A lone tyrosine near the C-terminus marks the binding site on this target, a RelE/StbE family mRNA interferase toxin from a type II toxin-antitoxin system of Thermodesulfobacteriota. Beside it lie strands rich in arginine, interspersed with hydrophobic side chains. Every structure and outcome described here is computed, and no binding has been measured.

Target sequence: MVWTVKYTISFQKNVQKLDRSVQKKIKCFFEQTELIENPRQKGKPLTANLSGLWRYRIEDYRIICEIQDSEMIVLALRVGHRDKVYKKSFT

Starting design, a 90-residue minibinder: MSQEELVQAHKRNITRNFERLGDELVERLRRGESIDALFEEAERVVDRFIAAAIRNPALSDDEKDRVLDAIYAAQDAVLDRIYAVEAELQ

A model of the two together, with the target as the first chain:
Amino acid sequence: MVWTVKYTISFQKNVQKLDRSVQKKIKCFFEQTELIENPRQKGKPLTANLSGLWRYRIEDYRIICEIQDSEMIVLALRVGHRDKVYKKSFT
Amino acid sequence: MSQEELVQAHKRNITRNFERLGDELVERLRRGESIDALFEEAERVVDRFIAAAIRNPALSDDEKDRVLDAIYAAQDAVLDRIYAVEAELQ
């Protein structure tokens, strides 16, 4: 049983602004067998409950998704880039 | 309220809350709490603000992008404050 990944117009617009290599990495991330079989195996929920929102990390990029269990859809909503990372104790 | 006024109100709210967060986290650092724990708390607060912005039906897609940018900038400012105080304490 596999999940379908869908992209909002806003997500597509923002991804198109990124370097082509980053676009490819995002595409490859969402094509992983591990992800489409169990989207919660990676990433973290944004809140403990209720929002349905999930966050994945791809290098310095953060991808915000909505996991829609009843439709078996992972809906990619936003991509953000963090310019600063405190790396001394964290990845 | 105009589109620009709405975004600026959200930015002011973010700034106010993250300045308060920074004050609290700096105080906890000075009392000897782990910098790792403080950064994790900041990340939890950031995640709550992001979730609230994404779910806000009054914000357009473009406005949500601007608000998220403001949240990340506010996080960066808090992390900079914590790091500067850590260096001072060394």

The binder meets the target with its second and third helices. Each mutant is made from the best design so far and compared with it.

## Positions 72 and 86

The first mutant has tryptophan in place of Tyr72, which packs against target Arg82, and tyrosine in place of Glu86, which has no stable contact. It is predicted to be strongly affinity-enhancing and becomes the best design so far. Trp72 reaches target Ile64 and Gly80 as well as Arg82, while the new tyrosine rests on target Phe90 and hydrogen-bonds to its backbone. Both rings probably bury more surface, so the credit cannot be divided.

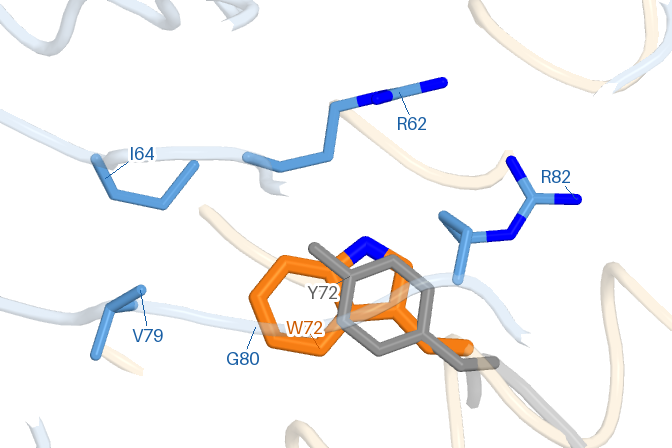
Tryptophan in place of Tyr72 near target Ile64, Gly80 and Arg82, with the old side chain gray, the new one orange and target residues blue. These views use one predicted model apiece and draw its polar contacts as dashes; some don't hold up in repeat predictions, and the text doesn't count them.

## Positions 39 and 79

Leucine goes in place of Phe39, which touches target Tyr86 and Phe90, and methionine in place of Leu79, which touches that same tyrosine. With these changes, the binder is predicted to bind more loosely. Met79 keeps its contact, but Leu39 only grazes Phe90, and Trp72 leaves target Ile64. Leucine may cover the aromatic pair less well.

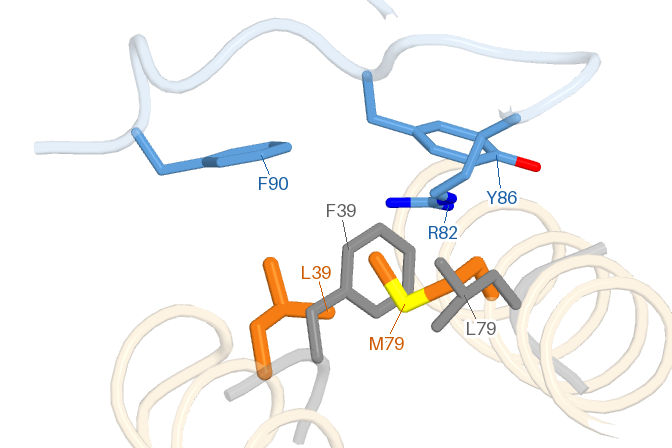
Leucine in place of Phe39 and methionine in place of Leu79, with target Tyr86 and Phe90.

## Positions 76 and 83

Tryptophan in place of Asp76 removes a salt bridge to target Arg82 and a charge close to target Asp83. Phenylalanine in place of Tyr83 alters a ring lying on target Tyr86 and Phe90. Per the model, affinity probably drops sharply. Trp76 hydrogen-bonds to Asp83, and Phe83 touches target Ser89 and Phe90, but Trp72 and Gln75 both leave Arg82. The lost contacts apparently outweigh any relief from repulsion.

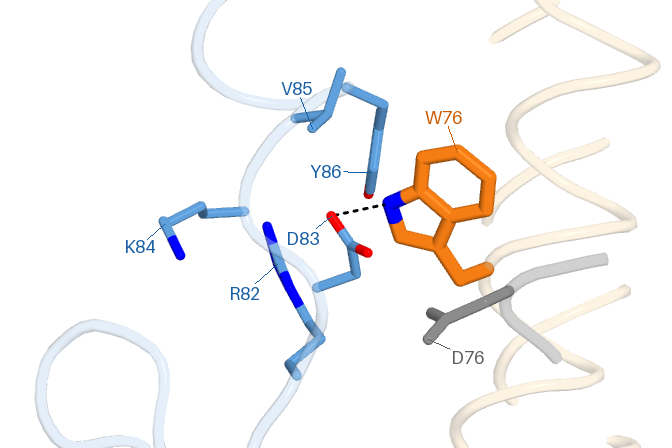
Tryptophan in place of Asp76, with target Arg82 and Asp83.

## Positions 43 and 86

This mutant has aspartate in place of Glu43, which bridges target Arg55 and Arg57, and glycine in place of the binder's Tyr86, which lies on target Phe90. Its predicted engagement with the target fades. Asp43 hardly reaches Arg55, and Gly86 makes no lasting contact. A shorter acid and a missing ring could each contribute.

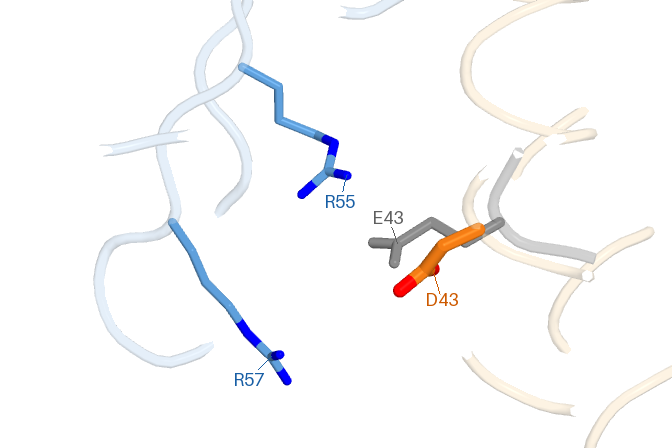
Aspartate in place of Glu43, with target Arg55 and Arg57.

## Positions 79 and 80

Isoleucine stands in place of Leu79, which packs on target Tyr86, and glutamine in place of Asp80, which hydrogen-bonds to that tyrosine and pairs with target Lys84. Engagement of the target wanes in the prediction. Ile79 still meets the tyrosine, but Gln80 merely brushes target Val85. The lost polar bonds are a plausible cause, though neighboring packing also loosens.

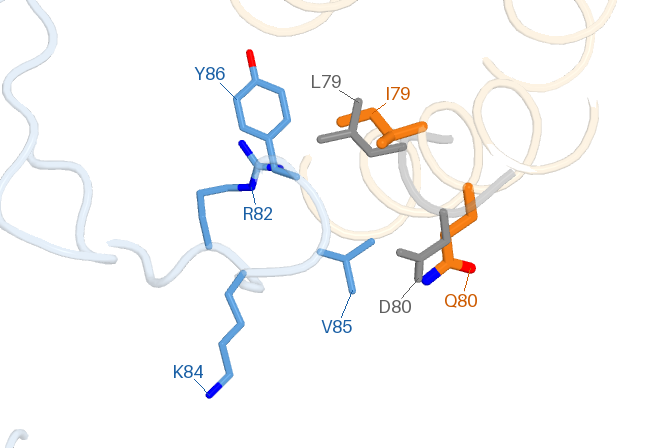
Isoleucine in place of Leu79 and glutamine in place of Asp80, with target Lys84, Val85 and Tyr86.

## Positions 68 and 79

Valine goes in place of Leu68, which leans on target Arg78, and glycine in place of Leu79, against target Tyr86. The mutant is computed to be affinity-enhancing, and both changes carry forward. Val68 loses its contact, but the backbone at Gly79 hydrogen-bonds to the tyrosine, and Trp72 gains target Arg62 and Arg78. Removing a side chain may let the tyrosine approach the helix, which leucine, methionine and isoleucine would hinder.

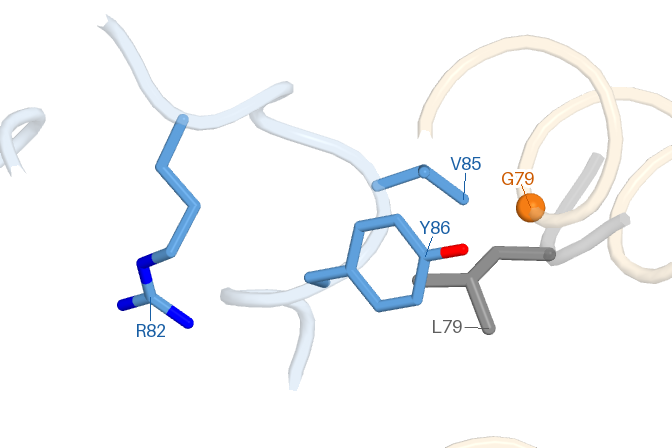
Glycine in place of Leu79, with target Val85 and Tyr86.

## Positions 43 and 75

Phenylalanine in place of Glu43 removes the acid facing target Arg55 and Arg57. Asparagine in place of Gln75 shortens a residue that now hydrogen-bonds to target Arg62 and Tyr86. Once these changes are made, predicted binding is far weaker. No reliable complex emerges, so there are no new contacts to inspect. Lost charge pairing and reduced reach are both candidates.

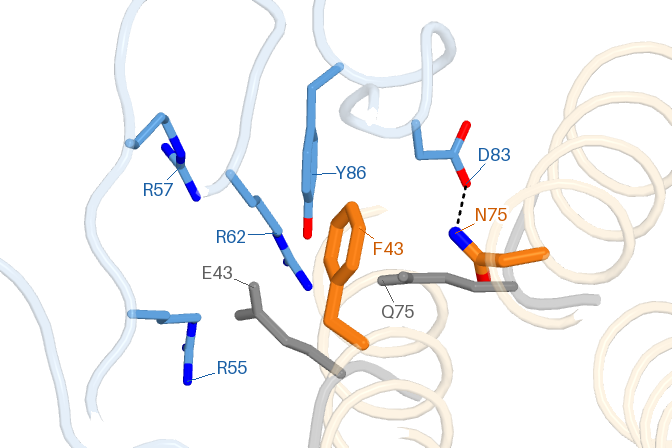
Phenylalanine in place of Glu43 and asparagine in place of Gln75, with target Arg55, Arg57, Arg62 and Tyr86.

## Positions 35, 51 and 75

Here glycine is in place of Ile35, glutamine in place of Ala51 and methionine in place of Gln75. The old residues touch target Phe90, Leu46, and Arg62 with Tyr86, respectively. The model suggests much lower affinity. Gln51 adds hydrogen bonds to target Thr47 and Ser51, but Gly35 scarcely meets Phe90, Met75 finds no partner, and Gly79 loses its hydrogen bond. Gains at one edge seemingly cannot repay losses around the target's tyrosine.

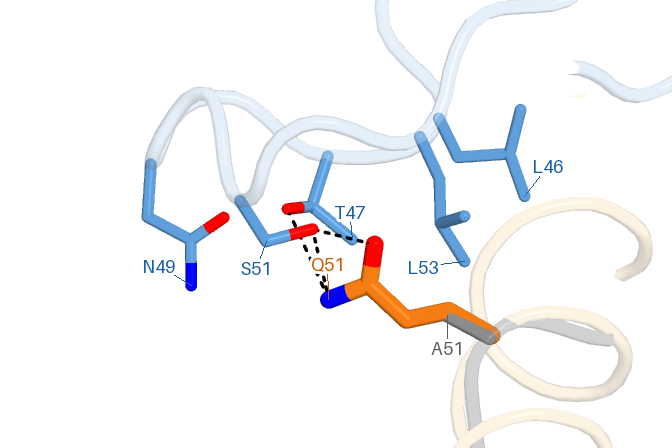
Glutamine in place of Ala51, with target Leu46, Thr47, Ser51 and Leu53.

## Positions 47 and 72

Tyrosine goes in place of Asp47, which touches target Leu46 and pairs with target Arg55. Phenylalanine goes in place of Trp72, which now spans target Arg62, Ile64, Arg78, Val79 and Gly80. The mutant's modelled engagement falls steeply, and its position on the target is uncertain. Either the missing acid or the smaller ring could be responsible.

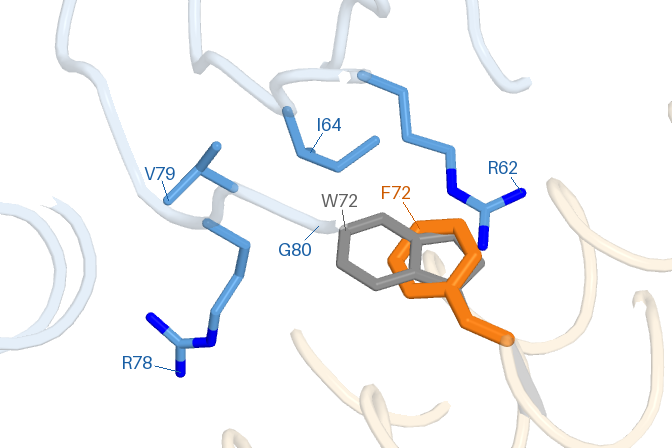
Phenylalanine in place of Trp72, overlaid on the earlier design's pose, with target Arg62, Ile64, Arg78, Val79 and Gly80.

## Positions 39 and 47

This mutant has tyrosine in place of Phe39, which contacts target Val85, Tyr86 and Phe90, and glutamate in place of Asp47, beside target Leu46 and Arg55. Predicted engagement wanes greatly. Glu47 keeps both partners, while Tyr39 loses Val85 and Asp76 loses its salt bridge to target Arg62. These modest shifts do not fully explain so large an effect.

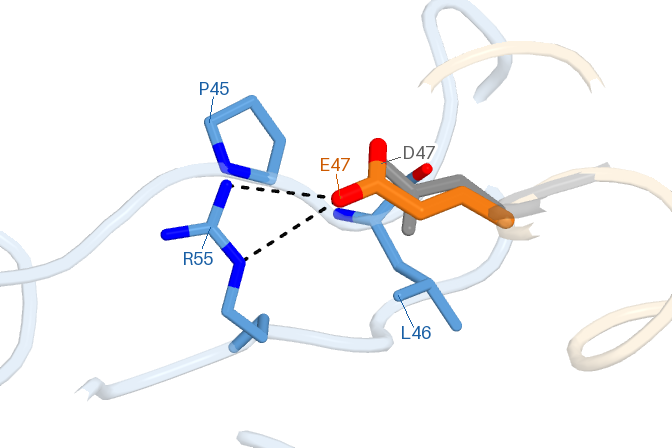
Glutamate in place of Asp47, with target Leu46 and Arg55.

## Positions 35 and 76

Methionine stands in place of Ile35, on target Phe90, and leucine in place of Asp76, which pairs with target Arg62 and adjoins target Asp83. The mutant is predicted to be strongly affinity-lowering. Met35 shifts to target Tyr86, Leu76 keeps only Asp83, and Phe39 leaves Phe90. As with tryptophan at 76, losing an arginine partner may cost more than removing like-charge repulsion gains.

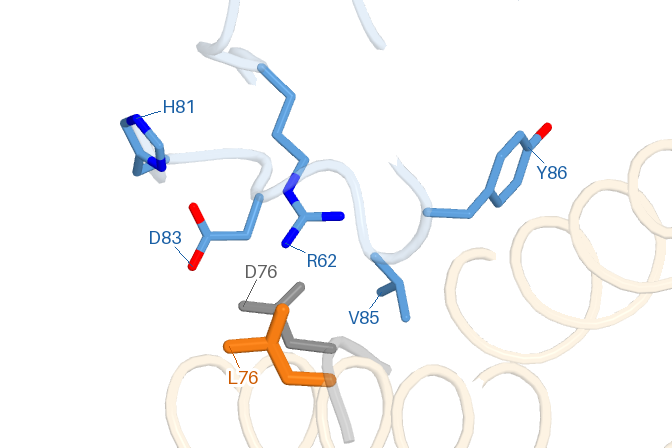
Leucine in place of Asp76, with target Arg62 and Asp83.

## Positions 39, 72 and 76

Leucine goes in place of Phe39, aspartate in place of Trp72 and histidine in place of Asp76. The old residues meet, respectively, the target's Val85, Tyr86 and Phe90 cluster, its strands around Ile64, and its Arg62 and Asp83. The resulting binder is expected to bind more loosely. Leu39 keeps the cluster this time, His76 touches Asp83, and Asp72 takes over the salt bridge to Arg62. That bridge probably cannot replace the tryptophan's broad packing, and Glu43 also loses target Arg55.

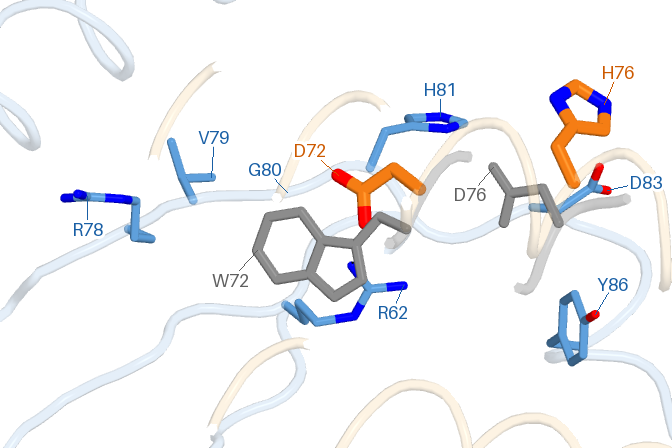
Aspartate in place of Trp72 and histidine in place of Asp76, with target Arg62, Arg78, Gly80 and Asp83.

## Positions 17, 61 and 65

Serine in place of Asn17 and glutamate in place of Asp61 alter residues with no stable target contact at this stage. Leucine in place of Asp65 removes a hydrogen bond to target Ser10 and a salt bridge to target Arg78. Per the model, affinity probably rises, and the mutant becomes the best design so far. Ser17 and Glu61 stay clear of the target, Leu65 packs on Arg78, and Ile50 regains target Ile64. Leucine may suit the arginine's hydrocarbon stem, although its effect is not isolated.

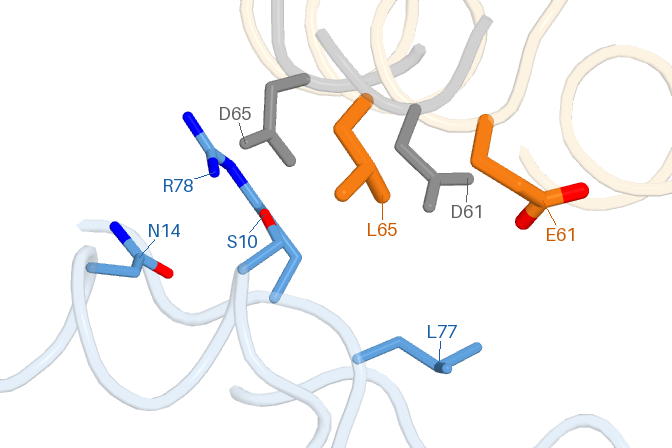
Glutamate in place of Asp61 and leucine in place of Asp65, with target Ser10 and Arg78.

## Positions 72, 78 and 86

The changes are phenylalanine in place of Trp72, which covers the target's strands, isoleucine in place of Val78, which grazes target Tyr86, and leucine in place of the binder's Tyr86, on target Phe90. Predicted engagement fades drastically, leaving no dependable pose. Both mutants containing Phe72 behave this way, which casts suspicion on it, though each carries other changes.

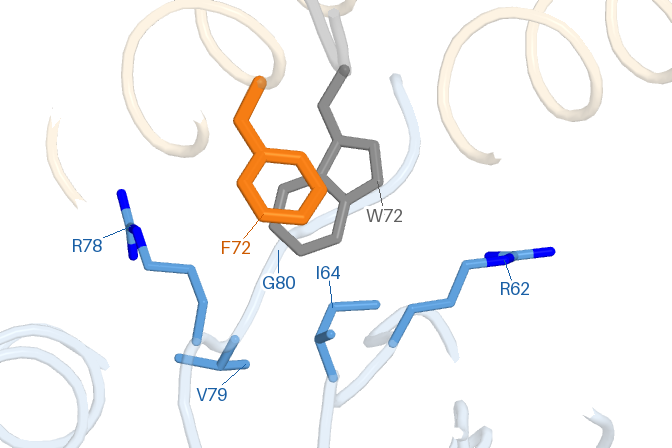
Phenylalanine in place of Trp72, with target Arg62, Ile64, Arg78, Val79 and Gly80.

## Positions 10 and 87

Leucine goes in place of His10 and glutamate in place of Ala87, neither of which holds a contact with the target. Computed engagement persists about unchanged, and the changes are not kept. The new residues also lie outside the interface, which probably explains the tolerance.

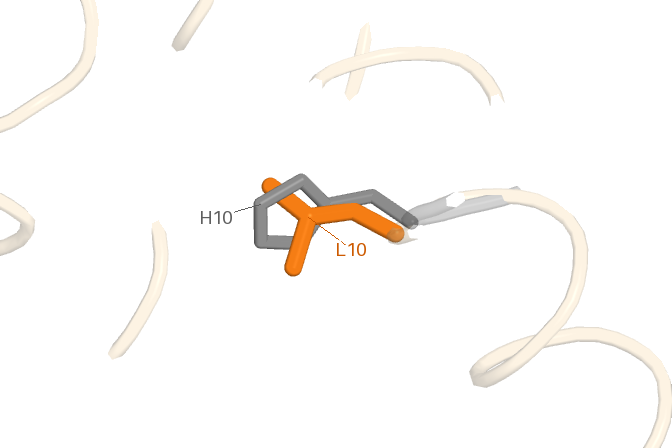
Leucine in place of His10, with no target residue near enough to draw.

## Positions 39, 43 and 47

This mutant has aspartate in place of Phe39, which meets the cluster around target Phe90, along with leucine in place of Glu43 and asparagine in place of Asp47, both acids paired with target Arg55. It is modelled as severely affinity-lowering, with no credible placement on the target. The likely reason is a double mismatch: charge faces a hydrophobic patch, while neutral residues face arginines.

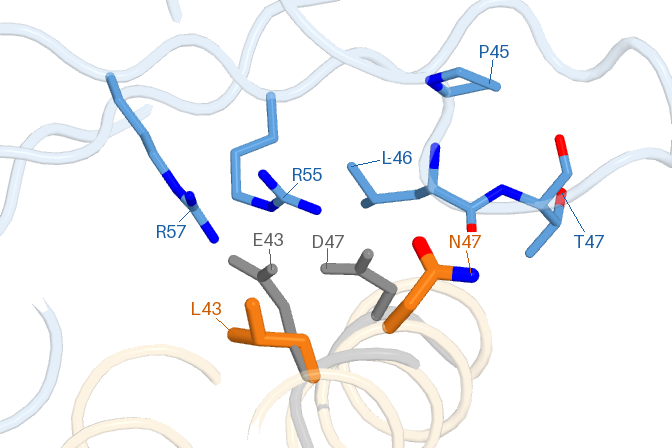
Leucine in place of Glu43 and asparagine in place of Asp47, overlaid on the earlier design's pose, with target Leu46, Arg55 and Arg57.

## Positions 39, 50 and 72

Histidine goes in place of Phe39, at the Phe90 cluster of the target, tryptophan in place of Ile50, on target Leu46 and Ile64, and aspartate in place of Trp72, across the target's strands. With these changes, predicted binding is much looser and the arrangement of the complex is unresolved. Trp50 may crowd its site while the other changes remove hydrophobic cover.

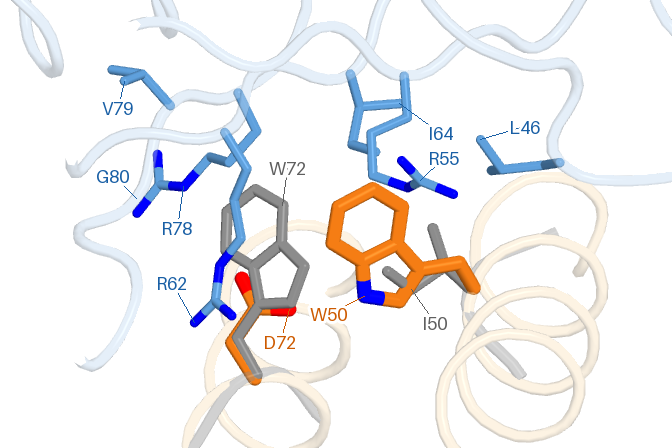
Tryptophan in place of Ile50 and aspartate in place of Trp72, overlaid on the earlier design's pose, with target Leu46, Arg62, Ile64 and Arg78.

## What the target asks of a binder

The best design overall combines Trp72 and Tyr86, Val68 and Gly79, and Ser17, Glu61 and Leu65. It has a confidently modelled interface and is predicted to bind far better than the starting design.

Final sequence: MSQEELVQAHKRNITRSFERLGDELVERLRRGESIDALFEEAERVVDRFIAAAIRNPALSEDEKLRVVDAIWAAQDAVGDRIYAVYAELQ

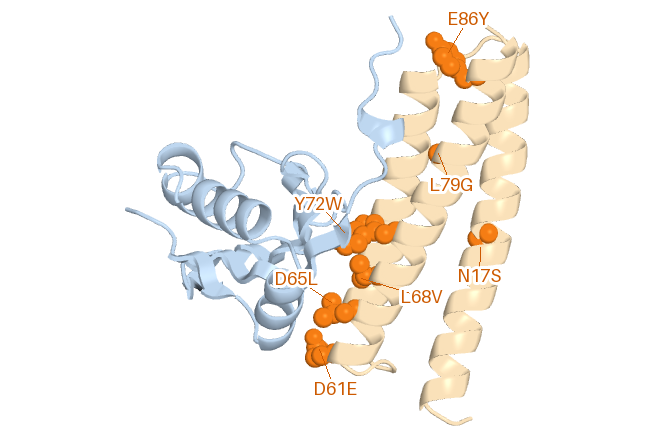
The final complex, with the target pale blue, the binder pale orange and side chains that differ from the start as orange spheres.

The predictions favor tryptophan at binder position 72, spread across the strands from target Arg62 and Ile64 to Gly80. They favor room for target Tyr86, with Gly79 and Gln75 hydrogen-bonding to it, and hydrophobic cover for target Phe90 from Ile35, Phe39, Tyr83 and the binder's Tyr86. Binder Ile50, Ala51 and Ile54 cover the patch formed by target Leu46, Leu53 and Ile64.

Acids suit the target's arginines: Glu43 for Arg55 and Arg57, Asp47 for Arg55, and Asp76 for Arg62. Target Arg78 takes both packing from Leu65 and a salt bridge from Asp69, while the binder's own Arg55 pairs with target Glu66.

The predictions disfavor shrinking Trp72, replacing Phe39 or Gln75, restoring bulk at 79, and neutralizing or resizing the acids at 43, 47 and 76. Because every mutant combines changes, each preference for a single position remains an inference.